# Shaping a minibinder against a ribonuclease P protein

The target was the protein component of ribonuclease P, the enzyme that trims the 5′ ends of precursor tRNAs, from Candidatus Cloacimonadota. Its binding site combined strands, loops and part of a helix, mixing nonpolar and charged side chains.

Target sequence, possibly one domain of the protein: MVRWITSHAEYTEFRNPDFYFRTANFYVPVLIRIGEAALGITNSRRIGNAVRRNLLKRRIKAWIHQNEGQIPDGFKLVLVSKSGAGQLSWQDLCNQLSTLCSMLQKRATS

Starting minibinder, 74 residues: DPELEEAIKNFVERMKEELSPKEWEMFKEAFAEFLKEKAKLESDGDKRELFIEFRTNFLQRIIRERKREARRNQ

Predicted starting complex, target first:
Amino acid sequence: MVRWITSHAEYTEFRNPDFYFRTANFYVPVLIRIGEAALGITNSRRIGNAVRRNLLKRRIKAWIHQNEGQIPDGFKLVLVSKSGAGQLSWQDLCNQLSTLCSMLQKRATS
Amino acid sequence: DPELEEAIKNFVERMKEELSPKEWEMFKEAFAEFLKEKAKLESDGDKRELFIEFRTNFLQRIIRERKREARRNQ
Repeated sequence: MVRWITSHAEYTEFRNPDFYFRTANFYVPVLIRIGEAALGITNSRRIGNAVRRNLLKRRIKAWIHQNEGQIPDGFKLVLVSKSGAGQLSWQDLCNQLSTLCSMLQKRATS
Repeated sequence: DPELEEAIKNFVERMKEELSPKEWEMFKEAFAEFLKEKAKLESDGDKRELFIEFRTNFLQRIIRERKREARRNQ
């Protein structure tokens, strides 16, 4: 089960990440912590208006709900949207999220 | 590499605060092995990757052990 990050204090922890990933449209700072997997989303106003930002957020959450087991416990991460994220097709978004989860799983099994 | 050394120090302090006494003894043994392996490496990049691997593996071990203990106490 993935816990959603909601508090400002918890988001500020990601200023000094343990490591990070980049995809074409996301910067993904990661923290290694004892506990269940946790995920946050930060959508820049630069990616579009409120409707576009909310749609992206809903699509990310839907993908995560359908793929809950792909983020190992012990990781907290934030998806920070970058230029072009608001125009991603569903398939391209899924591909980037799947790639991210694969990279994260490789770190968990090393 | 001062950033790596500070990150290591901060991780050790966090583990001292968060781990049970038994888990802390496990950490000390694993950390000693990490330091030994780190000393063999020449590249700062390799040392950083070893630290990420060490943290990940140790935390996964603690998570697994705590889940196992929770099941036994049901």

The target's strands contributed Asp18, Phe19, Ile32, Arg33 and Phe75, its loops Ile34, Gly35, Asp73, Gly74 and Ser110, and its helix Arg107 and Ala108. The binder met this surface mainly with its third helix.

Each variant carried one substitution in the incumbent, the best design so far, and was compared with it. All structures and changes in binding were computed, and none was measured.

## The middle of the third helix

Q60T replaced binder Gln60, which hydrogen-bonded to the backbone of target Asp73. The modelled interaction got weaker, and glutamine stayed. The variant could not be placed reliably on the target, so its contacts were unknown. Threonine may have been too short to reach that backbone.

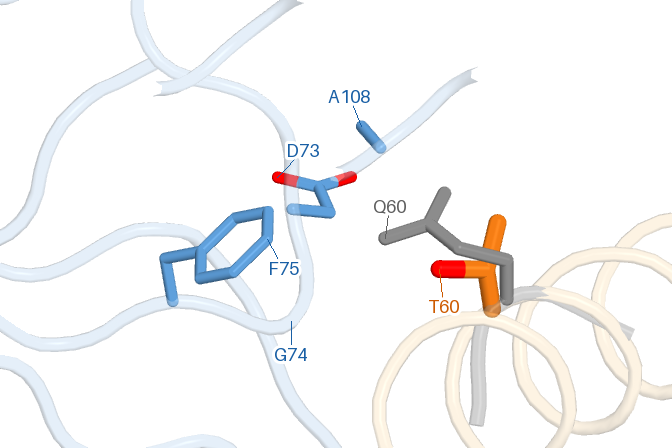
Q60T laid onto the earlier design's pose, with the old side chain gray, the new one orange, and target Asp73, Gly74, Phe75 and Ala108 blue. In every panel, a dashed line is a polar contact in that particular model; the text goes by what most predictions agree on, which may be fewer bonds.

T56I changed binder Thr56, which rested against target Phe75 and Ala108. The modelled interaction became much stronger, and this variant became the incumbent. Isoleucine kept those neighbours and also reached target Phe19, Ile32 and Arg107. Trading a hydroxyl for more hydrocarbon probably filled this largely nonpolar pocket better. Elsewhere, binder Glu18 and Ile62 replaced Ile63 against target Ile34, and binder Ile52 left target Arg107.

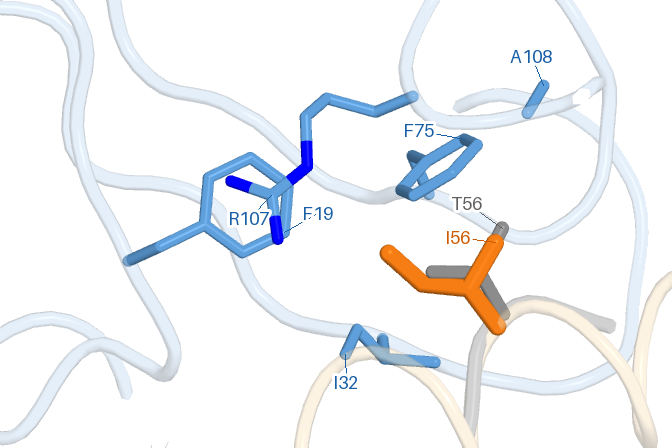
T56I among target Phe19, Ile32, Phe75, Arg107 and Ala108.

## The polar rim

R14F removed binder Arg14, in the first helix, which lay against target Arg33 despite their like charges. A much weaker modelled interaction resulted, so arginine was kept. Phenylalanine found no lasting partner, and binder Glu18 lost target Ile34. Any relief from repulsion was apparently outweighed by lost packing.

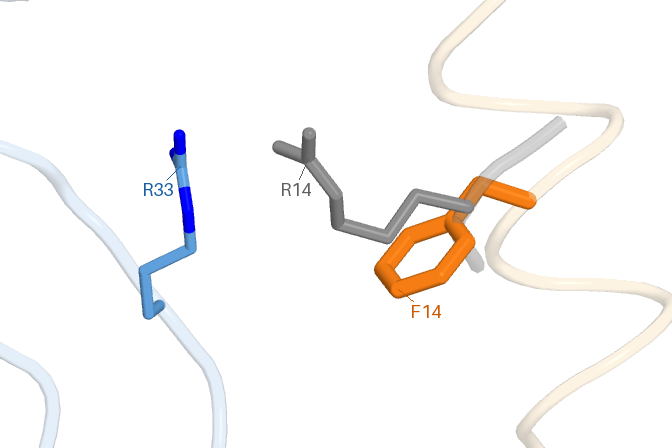
R14F beside target Arg33.

Binder Arg66, late in the third helix, only grazed target Ile34. With R66T, the modelled interaction weakened sharply, and the incumbent stood. Threonine made no steady contact, and binder Glu18 came away from target Ile34. Arginine's length or charge may have mattered more than its faint contact suggested.

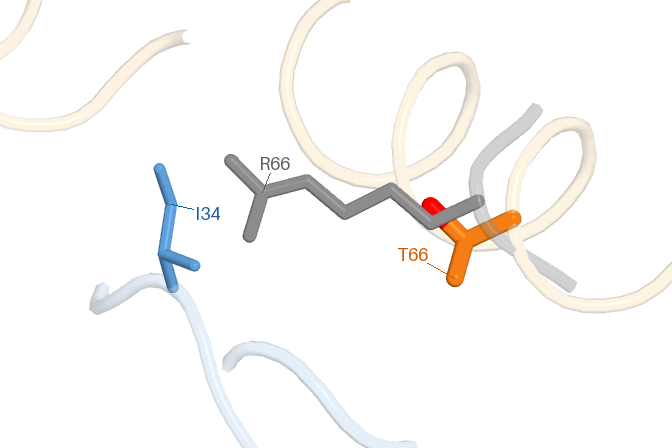
R66T near target Ile34.

N57R lengthened binder Asn57, a third-helix residue that brushed target Ser110. The modelled interaction got stronger, and the substitution joined T56I in the incumbent. Arginine likewise only brushed target Ser110, so the contacts did not explain the gain. Arginine generally suits a helix better than asparagine does, which may have helped.

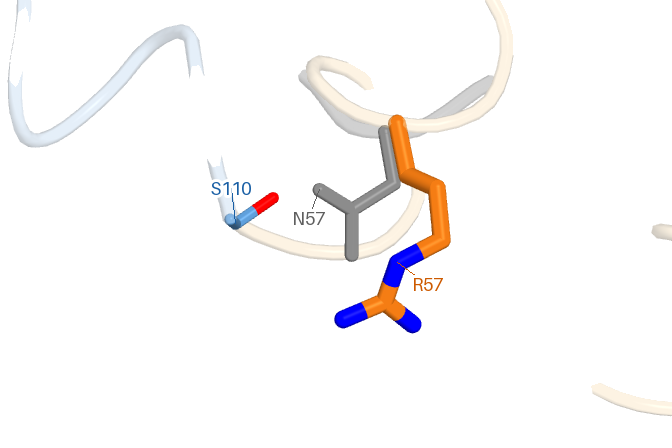
N57R near target Ser110.

E49F put an aromatic ring in place of binder Glu49, which formed a salt bridge from the third helix to target Arg107. This left the modelled interaction far weaker, and it was discarded. No dependable pose emerged. Phenylalanine cannot form a salt bridge, so losing the charge pair was a plausible cause.

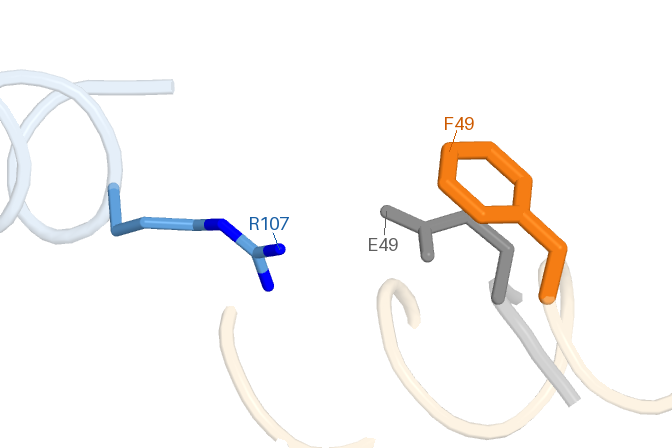
E49F with target Arg107.

One helical turn along, I52E introduced a charge at binder Ile52, which packed against target Phe19. The modelled interaction got much weaker, and isoleucine remained. Glutamate still touched target Phe19 and formed a salt bridge with target Arg107, but binder Glu49 lost its own. At target Ile34, binder Met15 arrived while Glu18 and Ile62 left. The new bridge seemed merely to replace an old one, at the cost of setting a charge against a nonpolar ring.

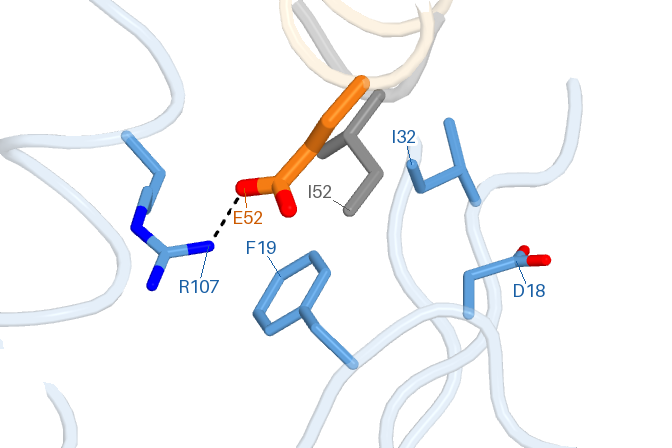
I52E with target Asp18, Phe19, Ile32 and Arg107.

## Around the target's Ile34 loop and nearby strands

L19F enlarged binder Leu19, a loop residue in marginal contact with target Ile34. The modelled interaction was essentially unchanged, so the incumbent kept leucine. The ring had no steady target contact; binder Ile63 gained target Ile34, and binder Arg55 stopped packing against target Asp18. The position appeared to tolerate a larger nonpolar group without benefiting from it.

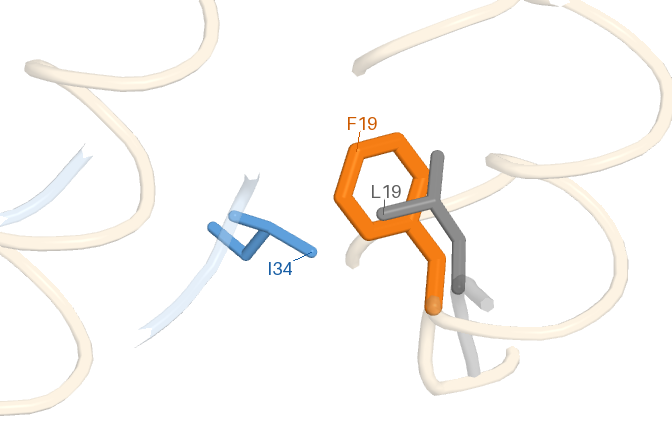
L19F near target Ile34.

R66I returned to binder Arg66 and its glancing contact with target Ile34. The variant had a far weaker modelled interaction and was dropped. Isoleucine did not engage the target, and no other contact changed, leaving the size of the loss unexplained. Like threonine, it lacked arginine's reach and charge.

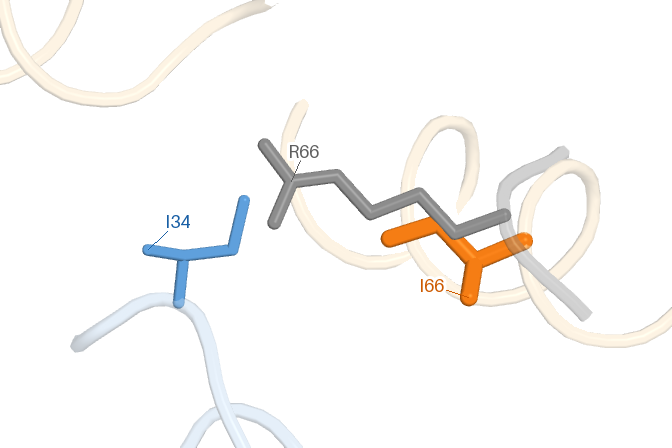
R66I near target Ile34.

R14Q placed a neutral, polar side chain where binder Arg14 leaned on target Arg33. The modelled interaction weakened, and arginine was retained. Glutamine only skimmed target Arg33. As with phenylalanine, removing the like charge also cost packing, which suggested that the arginine contact was useful on balance.

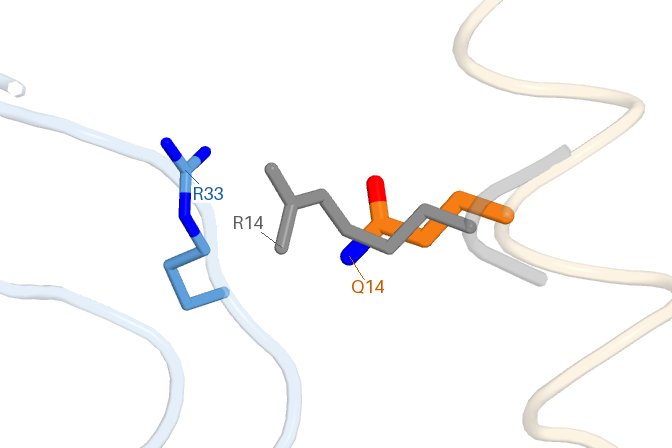
R14Q beside target Arg33.

In the third helix, binder Arg55 packed against target Asp18 and Ile32 and formed a salt bridge with that aspartate. R55Y made the modelled interaction much weaker and was not carried forward. Tyrosine kept the packing and hydrogen-bonded to target Arg33 and the backbone of target Ile32, while binder Glu18 and Ile62 lost target Ile34. The new hydrogen bonds apparently could not repay the lost salt bridge and loop contacts.

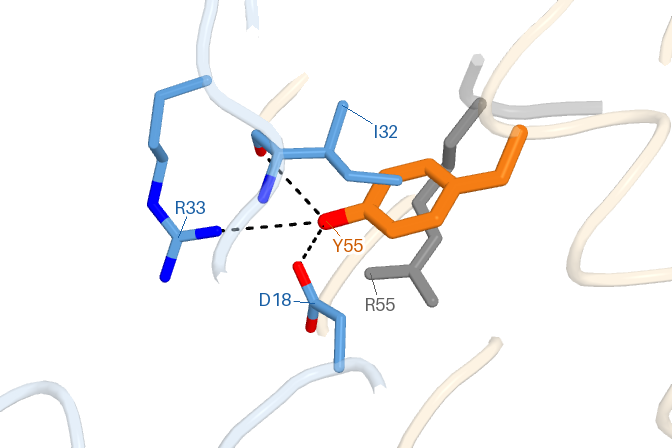
R55Y with target Asp18, Ile32 and Arg33.

I62R exchanged binder Ile62, which sat in the third helix against target Ile34, for a long, charged residue. The modelled interaction got weaker, leaving the incumbent in place. Arginine hardly reached target Ile34, whose hydrocarbon side chain was probably better matched by a compact nonpolar partner.

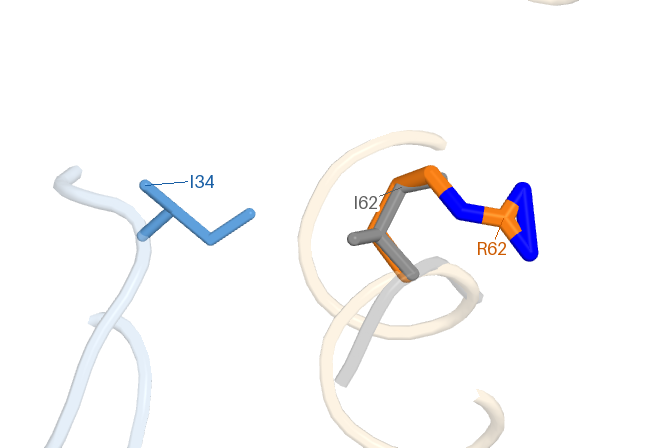
I62R beside target Ile34.

Q60W put a bulky ring at binder Gln60, the hydrogen-bond partner of the target Asp73 backbone. The modelled interaction weakened greatly, and glutamine stayed. Tryptophan lay against target Phe75 and Ala108, but the hydrogen bond was gone. Binder Glu18, Glu49 and Ile52 also lost target Ile34, Arg107 and Phe19, respectively. The ring may have shifted the binder, and both replacements here pointed to the value of glutamine's backbone bond.

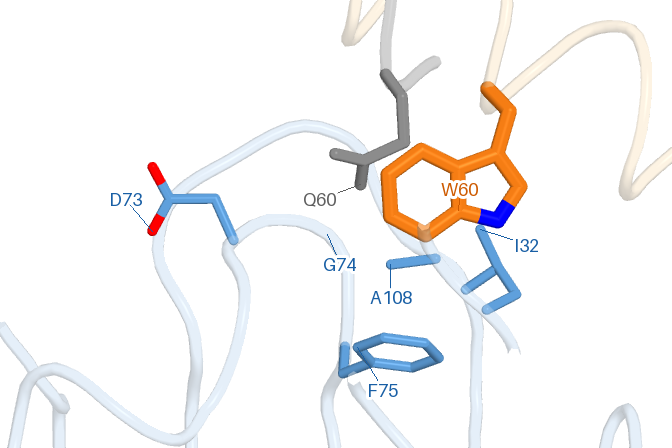
Q60W among target Ile32, Asp73, Gly74, Phe75 and Ala108.

L19K brought a positive charge to the binder loop where Leu19 lightly touched target Ile34. The result was a much weaker modelled interaction, and the variant was set aside. Lysine touched that residue just as lightly, but binder Arg14 lost its packing with target Arg33, as did binder Glu18 with target Ile34. Since phenylalanine had been tolerated, a nonpolar residue here may have helped position the first helix.

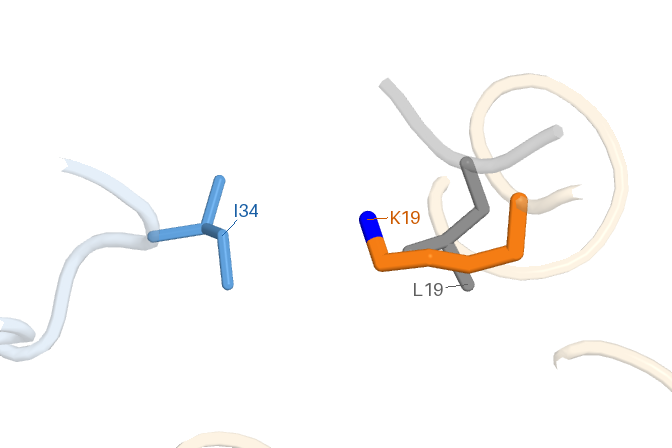
L19K near target Ile34.

R66F substituted an aromatic ring for binder Arg66, at the fringe of target Ile34. The modelled interaction became far weaker, and the incumbent held. Phenylalanine made no lasting contact. Binder Met15 replaced Glu18 and Ile62 against target Ile34, and binder Arg55 lost its packing with target Asp18. Every replacement at this position had removed a charge, so an electrostatic or structural role seemed possible, though the contacts did not establish one.

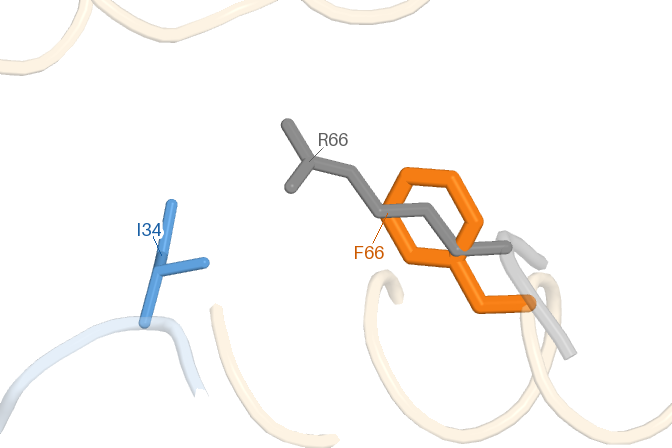
R66F near target Ile34.

L59V shortened binder Leu59, which reached from the third helix to target Ile32, Arg33 and Ile34. The modelled interaction strengthened, making this the new incumbent. Valine kept target Ile32 and Ile34 but not Arg33. Binder Met15 and Ile63 gained target Ile34, and the contact between binder Ile56 and target Phe19 reappeared. The smaller side chain may have let its neighbours settle closer. Binder Glu18 lost target Ile34 here too, so that loss alone was a poor guide to outcome.

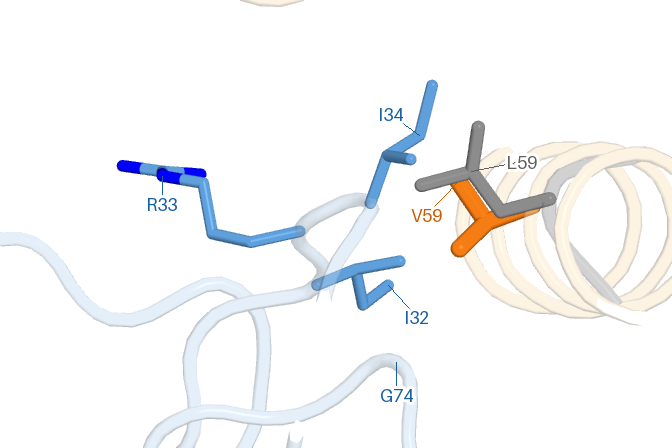
L59V with target Ile32, Arg33, Ile34 and Gly74.

## The binder's amino terminus and the Arg107 edge

P2E altered binder Pro2, which began the first helix and had no steady contact with the target. The modelled interaction stayed about the same, and proline was kept. Glutamate made no steady contact either, and the position was probably too remote to matter.

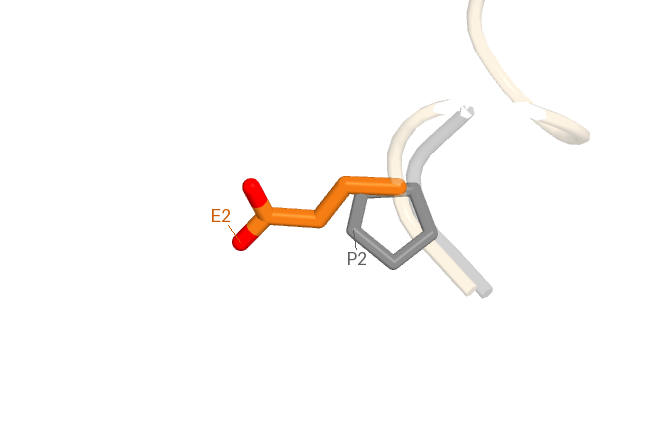
P2E, with no target residue close enough to be drawn.

E53D shortened binder Glu53, a third-helix residue that in the incumbent formed a salt bridge with target Arg107. No appreciable change in the modelled interaction followed, and glutamate remained. Aspartate kept the bridge, suggesting that either length could deliver the charge.

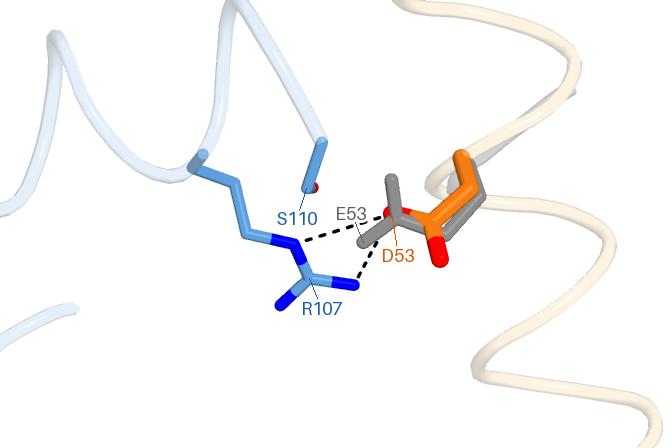
E53D with target Arg107 and Ser110.

## The whole interface

The best design overall carried T56I, N57R and L59V. Its modelled interaction was much stronger than that of the start, and its interface was predicted with confidence.

Final sequence: DPELEEAIKNFVERMKEELSPKEWEMFKEAFAEFLKEKAKLESDGDKRELFIEFRIRFVQRIIRERKREARRNQ

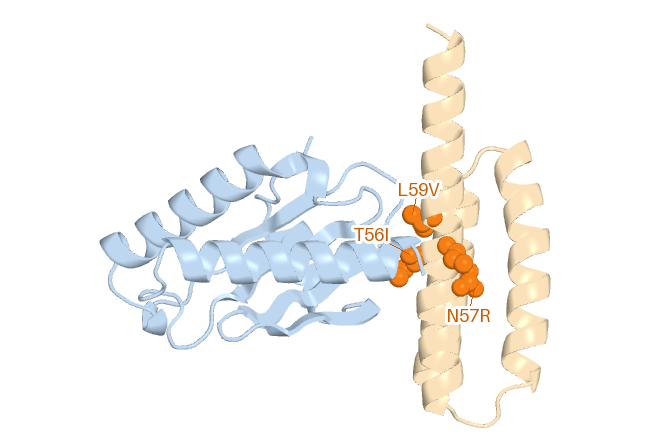
The final complex, with the target pale blue, the binder pale orange, and the side chains that differ from the start as orange spheres.

The predictions favored a nonpolar core on the binder's third helix. The largest gain came from Ile56, set among target Phe19, Ile32, Phe75, Arg107 and Ala108. Around it, they favored binder Ile52 against target Phe19, the compact binder Val59 against target Ile32 and Ile34, and binder Ile62 against target Ile34. Binder Met15 and Ile63 also covered that loop residue, though neither was varied.

At the rim, the predictions favored matched polar partners: binder Glu49 for target Arg107, with either acid accepted at binder position 53, binder Arg55 for target Asp18, and binder Gln60 for the backbone of target Asp73. Binder Lys67 also paired with target Asp73 but was untested. Arginine was preferred at binder positions 14, 57 and 66, for reasons the contacts explained only partly or not at all, and either leucine or phenylalanine suited binder position 19.

The changes to avoid, by these predictions, were charges at the binder's nonpolar positions 19, 52 and 62, aromatic rings in place of its polar rim residues, and shorter neutral side chains at its positions 14, 60 and 66. New contacts did not improve predicted binding when they displaced an existing salt bridge or backbone hydrogen bond.